Side-chain changes in an antibody Fv against an Actinomycetes peptidase domain

The starting design is an antibody Fv that sits against the loops, strands and a short helix of a peptidase S24/S26A/S26B/S26C domain-containing protein from Actinomycetes. The target sequence may represent one domain of that protein. All structures here are computed, and each change in binding is a prediction that no measurement has confirmed.

Target: MRFFAARVSGPSMVPTLRSGDLILARRTTSARPGDVVVARFRSRPDLLVVKRVVRAEAGGWWLVSDNGLTSDDSRAYGVADVVGRVIARYWPSPRSVMRHKGTGVTEP

Starting design: VH: QVQLQESGPGLVKPSETLSLTCAVSGHSITSSYNLGWIRQPPGRGLEWIGSIYRGGRTYTNPSLKSRATISVDTSKNQFSLKLNSVTAADTAVYYCARSDEDISFFAYWGQGTLVTVSS VL: DIQLTQSPSFLSASVGDRVTIICRASQGILKYLAWYQQKPGKAPKLLIYAASYLQSGVPSRFSGSGSGTEFTLTISSLQPEDFATYYCQQRFDKPQTFGQGTKVEIK

The two are predicted to dock like this:
């Protein structure tokens, strides 16, 4: 299976994704800065999360929430393992997940 | 109301260790996302020294080249800063600060304590 | 490191003026930006968090906007108690960094 669906829970990816959105992700363990991914923090292996990739770090990925309010991401939990790259929301209406727009780190 | 209070020596000799403690009253420090130390040299801007995040992860400013250590004592509701091998460039007002439970910006600050590094 | 550059560094204004301070980040920081006010001899006071949210107890004449790399603090009608130094801060990534400050002085 190259793709999977998931339902977004919680406000961490507002305005990019909202709680209740249904998303389509491509199964992969790799990502690039600015991708939106489905992942697991190594320190919290029971939960799947949706976050934005900042960089590779320590053999995993450093992730940040989009909402600007909380640090319920790598800043609190450390590195994560990517399960898939989010490519689209298909409910409540079809949208591609926004292209990288200067979010994350600049190459040295 | 939540209060933070810095304590420690106001004068430190060059090459020695600067030690400060922040006592927190009114809330448990385990509830904060971000417990931090910030300094301000006289007449200059603010510099983040480091933070302890919820879950125990600790980060320090690489500009301090591993001289800074931040620790927490949950039984005393305190967190601390040690800065090794100080020089005159470390003379500053030192602030402790913390975030709210849900918002990881520094909403609460201590009054600040001047630490002078002088022979 | 993420550099924050404030414009202007100094500003002279009269009571009642609309004041605008800009903070530019060297890379995208989403909305992980705060604004602080600092008066001489006092600790910084949080005014705005997450780019645009007003901290409790802060007068409504203060507002913030922006995302990504450019952010604005606005004081709609400057009051005598607003003469201070203003700092932006990002916490998108470590090390957390502050802008160099904007001193607002009475004209």
């Amino acid at each position: 299976m190259r793709f999977f669906a998931a339902r977004v829970s919680g406000p961490s990816m507002v305005p990019t994704l909202r709680s209740g959105d249904l998303i389509l992700a491509r199964r992969t363990t790799s990502a690039r800065p600015g991708d939106v991914v489905v992942a697991r923090f190594r320190s919290r292996p029971d939960l799947l999360v949706v976050k934005r990739v900042v960089r590779a770090e320590a053999g995993g990925w450093w992730l940040v929430s989009d909402n600007g309010l909380t640090s319920d991401d790598s800043r609190a939990y450390g590195v994560a393992d990517v399960v898939g790259r989010v490519i689209a929301r298909y409910w409540p209406s079809p949208r591609s997940v926004m292209r990288h727009k200067g979010t994350g780190v600049t190459e040295p | 109301q939540v209060q933070l209070q810095e304590s420690g020596p106001g004068l430190v000799k060059p090459s020695e260790t600067l030690s400060l403690t922040c006592a927190v009253s009114g809330h448990s420090i385990t509830s904060s996302y971000n417990l931090g130390w910030i300094r301000q040299p006289p007449g200059r801007g603010l510099e983040w020294i480091g933070s302890i995040y919820r879950g125990g992860r600790t980060y320090t400013n690489p500009s301090l080249k591993s001289r800074a250590t931040i620790s927490v004592d949950t039984s005393k509701n305190q967190f601390s800063l040690k800065l090794n091998s100080v020089t005159a460039a470390d003379t500053a007002v030192y602030y402790c600060a913390r975030s709210d439970e849900d918002i990881s910006f520094f909403a609460y600050w201590g009054q600040g304590t001047l630490v002078t590094v002088s022979s | 490191d993420i550099q924050l550059t404030q414009s202007p560094s100094f500003l002279s204004a009269s009571v009642g003026d609309r004041v605008t301070i800009i903070c530019r980040a060297s890379q995208g920081i989403l909305k992980y930006l705060a604004w602080y006010q600092q008066k001489p001899g006092k600790a910084p006071k949080l005014l705005i968090y997450a780019a645009s949210y007003l901290q409790s107890g802060v007068p409504s004449r203060f507002s913030g906007s922006g995302s990504g790399t450019e952010f604005t603090l606005t004081i709609s009608s400057l009051q005598p108690e607003d003469f201070a130094t203003y700092y932006c801060q990002q916490r998108f990534d470590k090390p957390q960094t502050f802008g160099q400050g904007t001193k607002v002085e009475i004209k």

Binder residues carry H: for the heavy chain or L: for the light chain, and target residues have no prefix. Numbering runs sequentially along each chain and does not follow an antibody scheme.

In the starting model, L:Y32 of CDR-L1 lies between R75 and the target's S65–S71 loop, hydrogen bonding to R75 and to the backbone of S65, G68 and T70. L:Y49, L:A50 and L:Y53 gather around L69. CDR-L3 reaches S71 and R75 through L:R91, covers V54 and V64 with L:F92, and forms salt bridges from L:D93 to R55 and from L:K94 to E57. The heavy chain meets S71, W62 and the stretch from R75 to G78. Each variant is compared with its parent, the best design up to that point.

L:Y53N leaves the modelled interaction about the same. The CDR-L2 tyrosine rests against L69, whereas the shorter, polar asparagine has no lasting contact with the target. Elsewhere, H:Y33 gains contact with T70 and H:Y59 with R75. The ring appears dispensable, although those gains could mask a small loss. The starting design remains the parent.

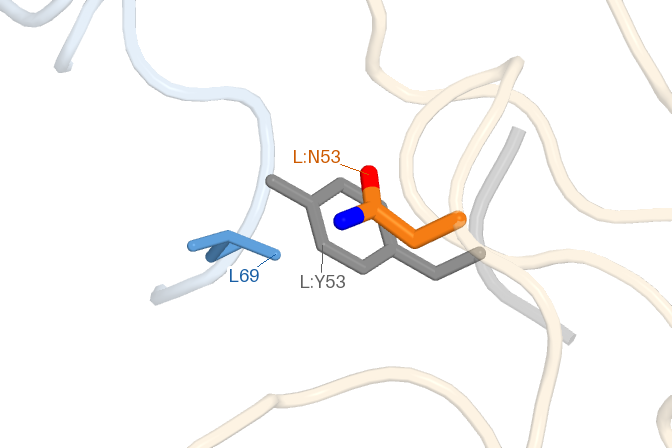
L:Y53N beside target L69, with the old side chain in gray, the new one in orange and target residues in blue. Dashes in these pictures mark polar contacts in a single prediction; some don't hold up in repeat predictions, and the text doesn't count them.

L:Y32E/L:F92L is computed to be unfavorable. Glutamate forms a salt bridge with R75 but gives up the tyrosine's packing and its hydrogen bonds to the loop backbone, and L:A50 loses L69. The leucine in CDR-L3 still covers V54 and V64. An ion pair may be a poor exchange for the tyrosine's fit against the loop, but the two changes cannot be separated, and neither is kept.

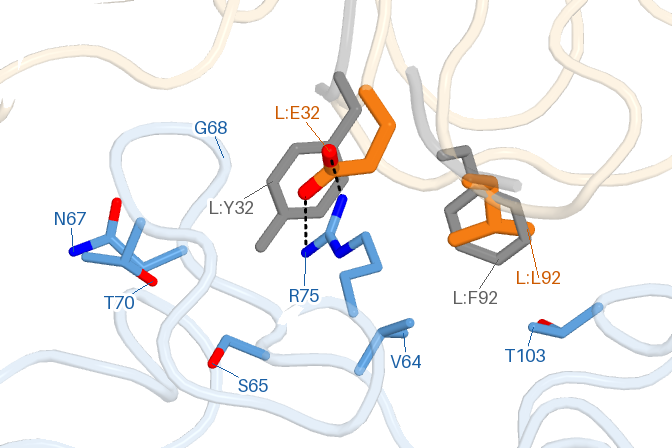
L:Y32E/L:F92L with target V64, S65, N67, G68, T70, R75 and T103.

With L:R91N, the modelled interaction gets stronger. The CDR-L3 arginine donates a hydrogen bond to S71 but also places a positive charge close to R75. Asparagine loses the S71 bond and keeps the one from its own backbone to R75, while H:R57 and H:Y59 gain hydrogen bonds to the backbone of the target helix. Relief of charge repulsion is a likely explanation. This variant becomes the parent.

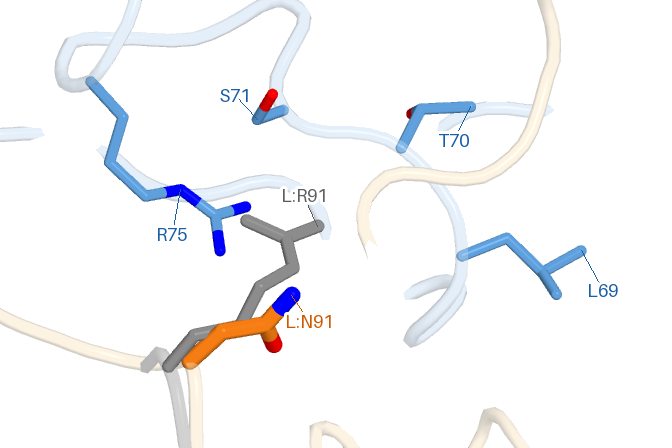
L:R91N with target L69, T70, S71 and R75.

The predicted effect of L:Y32Q is strongly negative. The variant cannot be placed on the target with confidence, so its contacts are unknown. Glutamine can form hydrogen bonds, but it lacks the reach and flat surface that let tyrosine span S65, G68, T70 and R75. Because this change is made alone, it points to the tyrosine as an anchor of the interface. L:Y32 stays.

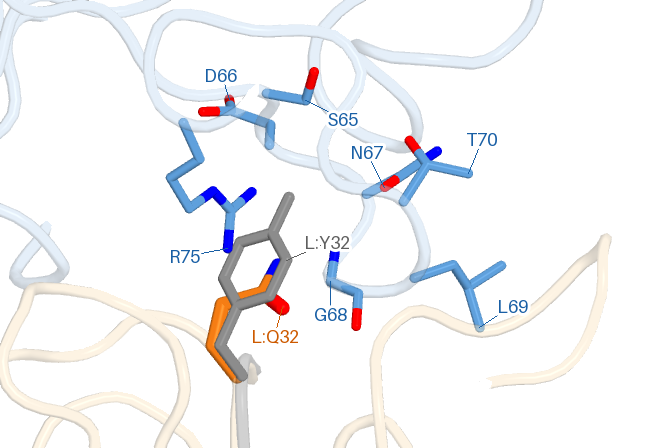
L:Y32Q laid onto the parent's pose, with target S65 through T70 and R75.

H:Y33D/L:N91Q weakens the modelled interaction. In CDR-H1, the tyrosine's contact with T70 disappears, and the short, charged aspartate finds no steady partner. Glutamine at L:91 retains the backbone hydrogen bond to R75, and H:R54 gains contact with A76. The visible loss is at H:33, though a cost from the longer amide at L:91 cannot be excluded. The parent is unchanged.

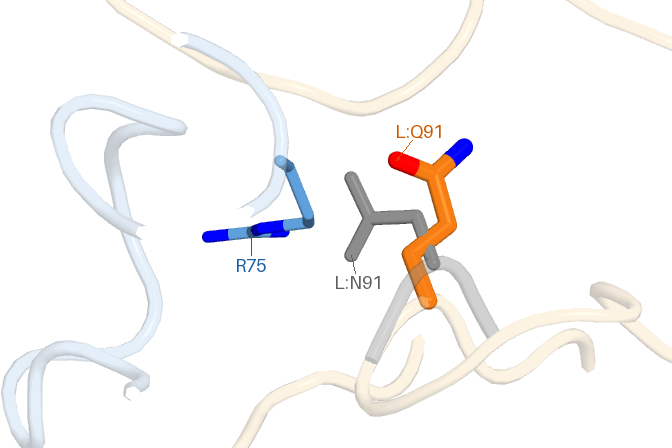
The L:N91Q change of this variant, with target R75.

L:P95V is computed to be favorable. Neither proline nor valine at this CDR-L3 position makes a persistent target contact, and the only gain is between H:Y53 and A76. Removing the proline ring may let the loop settle differently, but the contacts do not explain the result. The change is carried forward alongside L:R91N.

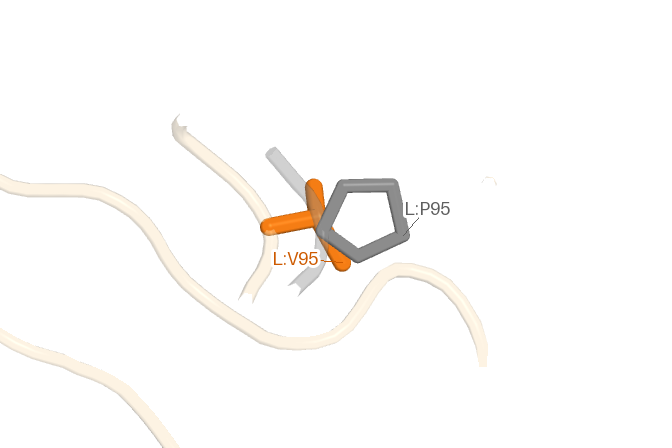
L:P95V, with no target residue near enough to be drawn.

For L:K94V, the predicted effect is negative. The CDR-L3 lysine lies along W62 and forms a salt bridge with E57, at the price of sitting near the like charge of R55. Valine gives up all of this and touches R75 instead, while CDR-H2 loses contacts with R75, A76 and G78. The lysine's reach and charge pairing seem to outweigh any repulsion from R55, and it is retained.

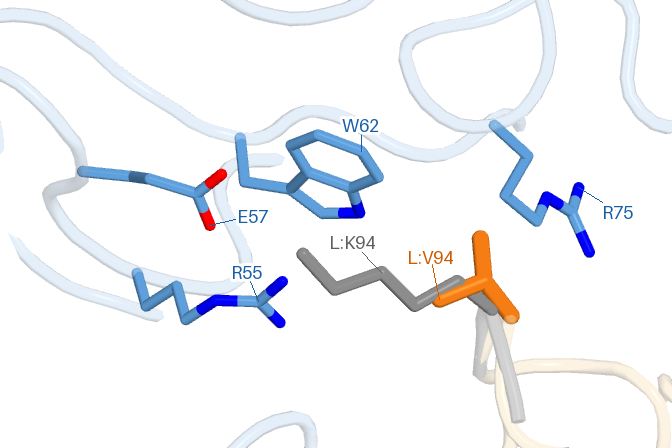
L:K94V with target R55, E57, W62 and R75.

The modelled interaction gets much weaker with L:I29Y. The CDR-L1 isoleucine only grazes G104, whereas tyrosine presses against T103. The binder shifts on the target, and the heavy chain loses contacts with L69, T70 and S71. The larger ring probably cannot be accommodated in the parent's pose, so a local gain comes with losses across the interface. The change is dropped.

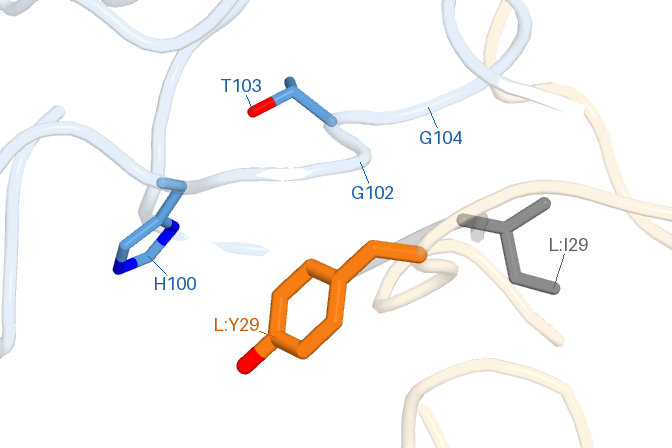
L:I29Y with target H100, G102, T103 and G104.

H:R57L/L:Y32R is computed to be strongly unfavorable. In CDR-H2, arginine extends along A76, Y77 and G78, but leucine reaches only Y77. The new arginine at L:32 hydrogen bonds to the backbone of S65, N67 and T70 and forms a salt bridge with D73, yet it also brings positive charge next to R75. H:S104 loses a hydrogen bond to L69. Repulsion, loss of the rigid ring and reduced coverage by CDR-H2 could all contribute, and neither change is kept.

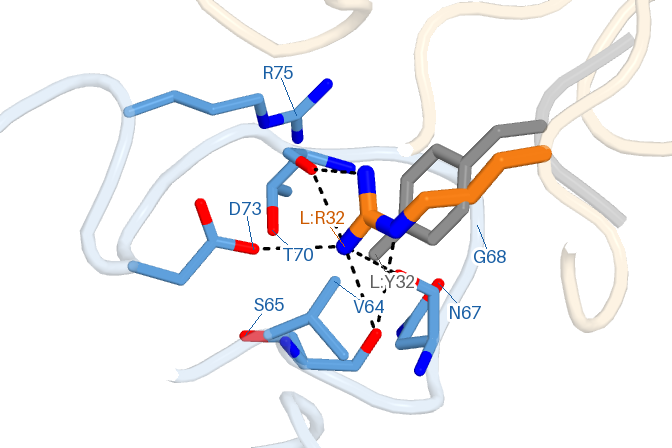
The L:Y32R change of this variant, with target V64, S65, N67, G68, T70, D73 and R75.

H:Y33Q/H:R54K has a positive predicted effect. Where tyrosine simply lies against T70 and S71, glutamine keeps the T70 contact and hydrogen bonds to both the backbone and side chain of S71. At H:54 in CDR-H2, lysine only brushes A76, as arginine does. L:D93 gains a hydrogen bond to W62, and L:Y32 gains contact with V64 while losing its hydrogen bond to R75. A neutral amide suits this polar loop and is the more plausible source of the gain, although it is not tested alone. Both changes enter the parent.

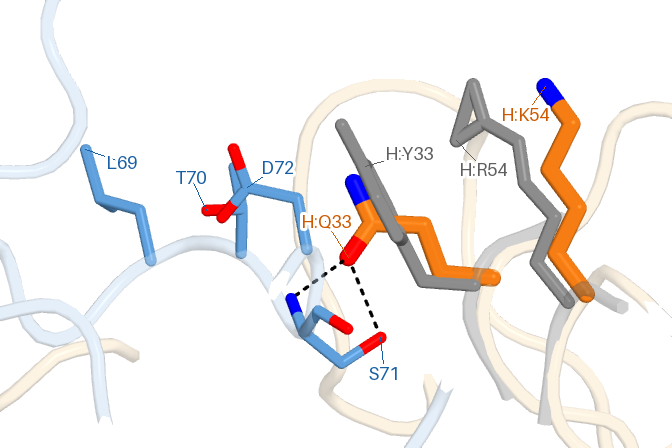
H:Y33Q/H:R54K with target L69, T70, S71 and D72.

Made in this new parent, L:Y53N is again computed to be roughly neutral. Asparagine stays just within reach of L69, and no other contacts change. The agreement between the two backgrounds suggests that the ring's contact with L69 adds little. The parent keeps its tyrosine.

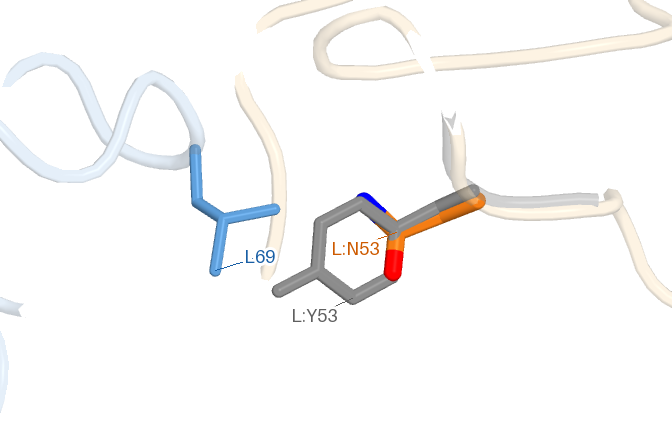
L:Y53N in the updated parent, with target L69.

L:Y49K makes little difference to the modelled interaction. This framework position borders CDR-L2, and lysine rests against L69 as tyrosine does, presumably through the hydrocarbon part of its side chain. The neighboring L:Y53 loses its own L69 contact without evident cost. The change is not adopted.

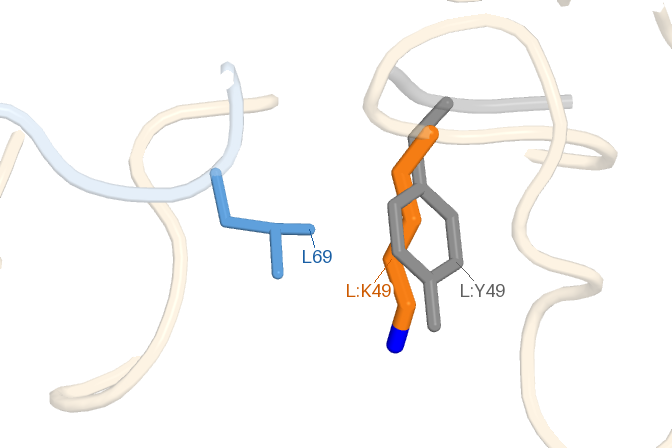
L:Y49K with target L69.

The predicted effect of L:Y49T is also about neutral. Threonine is much shorter than tyrosine and makes only marginal contact with L69. Together with the lysine variant, this suggests that L:49 needs neither an aromatic ring nor close packing. The parent stands.

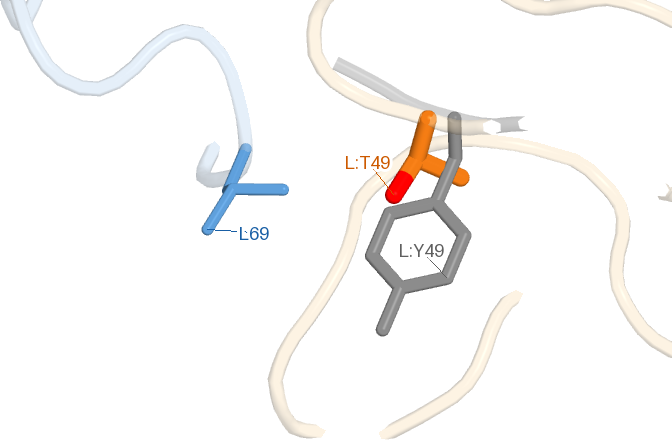
L:Y49T with target L69.

With L:F92E, the modelled interaction becomes far weaker. Phenylalanine covers the nonpolar strand residues V54 and V64, while glutamate makes only glancing contact with them and with R75. L:D93 also loses its hydrogen bond to W62, and new hydrogen bonds from H:Y59, L:G28 and L:Y32 do not compensate. The likely cost is the loss of hydrophobic packing, together with a charge placed against the valines. L:F92 is retained.

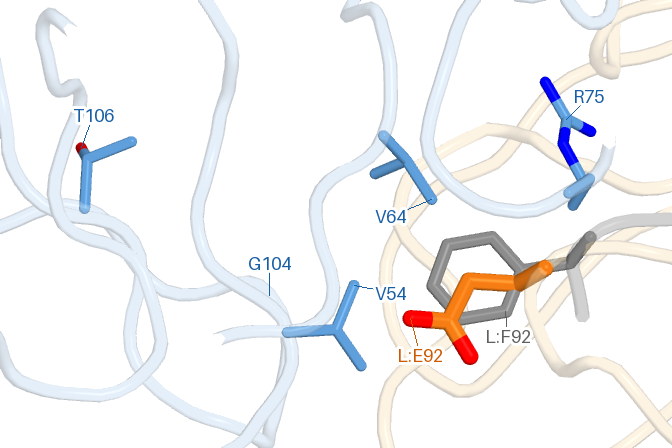
L:F92E with target V54, V64, R75, G104 and T106.

L:Y53R leaves the modelled interaction essentially unchanged. Arginine lies against L69 in place of the ring, with no gains or losses elsewhere. Aromatic, small polar and positively charged side chains thus fare alike here, as might be expected at the rim of an interface. The change is not carried forward.

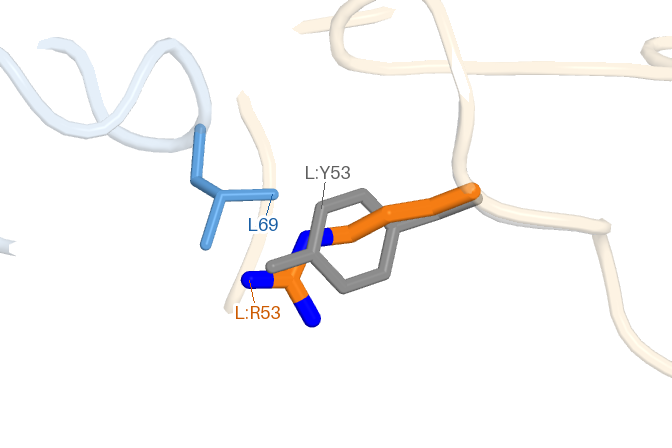
L:Y53R with target L69.

H:I103S/L:D93P has a large negative predicted effect. At H:103 in CDR-H3, isoleucine and serine both make only slight contact with L69. Proline at L:93 removes the salt bridge to R55 and the hydrogen bond to W62, leaving loose contacts, and it may also constrain CDR-L3. L:Y32 loses its contact with V64 and its bond to the T70 backbone. These losses implicate L:D93P, but a contribution from H:I103S remains possible. Both changes are dropped.

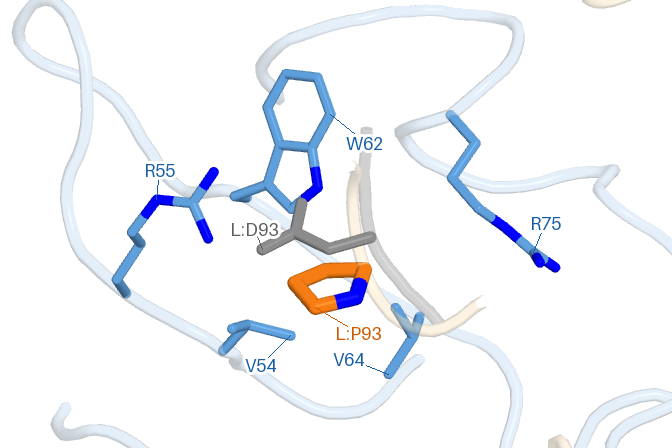
The L:D93P change of this variant, with target V54, R55, W62, V64 and R75.

H:F105R/L:Y32F is computed to be highly unfavorable. The CDR-H3 phenylalanine only skims G68, and arginine there holds no regular target contact. At L:32, phenylalanine still meets G68 and R75, but without the hydroxyl it loses the hydrogen bonds to the S65, G68 and T70 backbone. H:Q33 also loses its hold on T70 and S71, despite gains for CDR-H2 along the helix. The result fits a need for both ring and hydroxyl at L:32, although the arginine could separately disturb CDR-H3. The parent is kept.

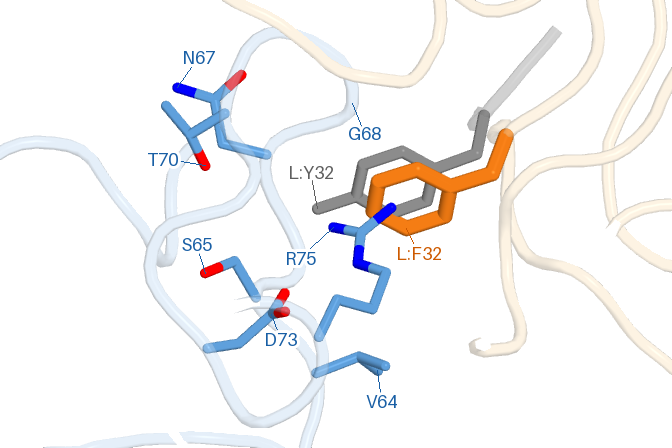
The L:Y32F change of this variant, with target V64, S65, N67, G68, T70, D73 and R75.

The best design overall is H:Y33Q/H:R54K/L:R91N/L:P95V. Its modelled interaction is much stronger than that of the starting design, and its interface is predicted with confidence.

Final design: VH: QVQLQESGPGLVKPSETLSLTCAVSGHSITSSQNLGWIRQPPGRGLEWIGSIYKGGRTYTNPSLKSRATISVDTSKNQFSLKLNSVTAADTAVYYCARSDEDISFFAYWGQGTLVTVSS VL: DIQLTQSPSFLSASVGDRVTIICRASQGILKYLAWYQQKPGKAPKLLIYAASYLQSGVPSRFSGSGSGTEFTLTISSLQPEDFATYYCQQNFDKVQTFGQGTKVEIK

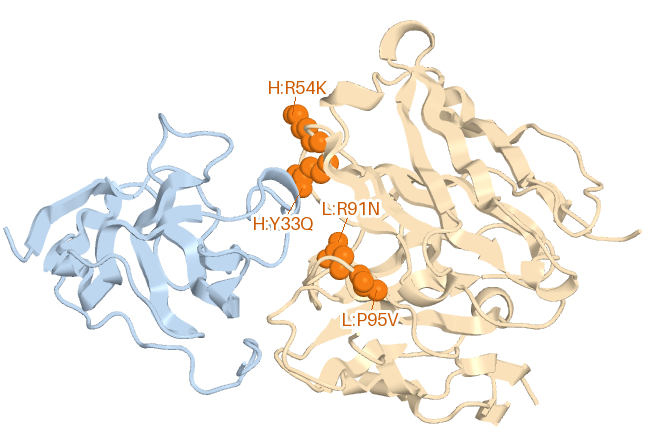
The whole final complex, with the target in pale blue, the binder in pale orange and side chains that differ from the start as orange spheres.

The predictions favor a binder that holds the backbone of the target's S65–S71 loop while covering the neighboring strands. Tyrosine at L:32 appears central, offering a ring to G68 and R75 and a hydroxyl to the loop, and every variant that replaces it is computed to be unfavorable. CDR-L3 is best served by a neutral asparagine at L:91 beside R75, a hydrophobic side chain such as phenylalanine at L:92 over V54 and V64, and lysine at L:94 for E57 and W62. Evidence from paired changes also supports aspartate at L:93 for R55, glutamine at H:33 for S71, and arginine at H:57 along A76–G78. Valine is preferred to proline at L:95 for reasons that remain unclear, while L:49 and L:53 tolerate varied side chains around L69. The predictions argue against positive charge at L:91 beside R75, an acid over the valine patch, a bulky ring at L:29, and new salt bridges made at the expense of the L:32 tyrosine.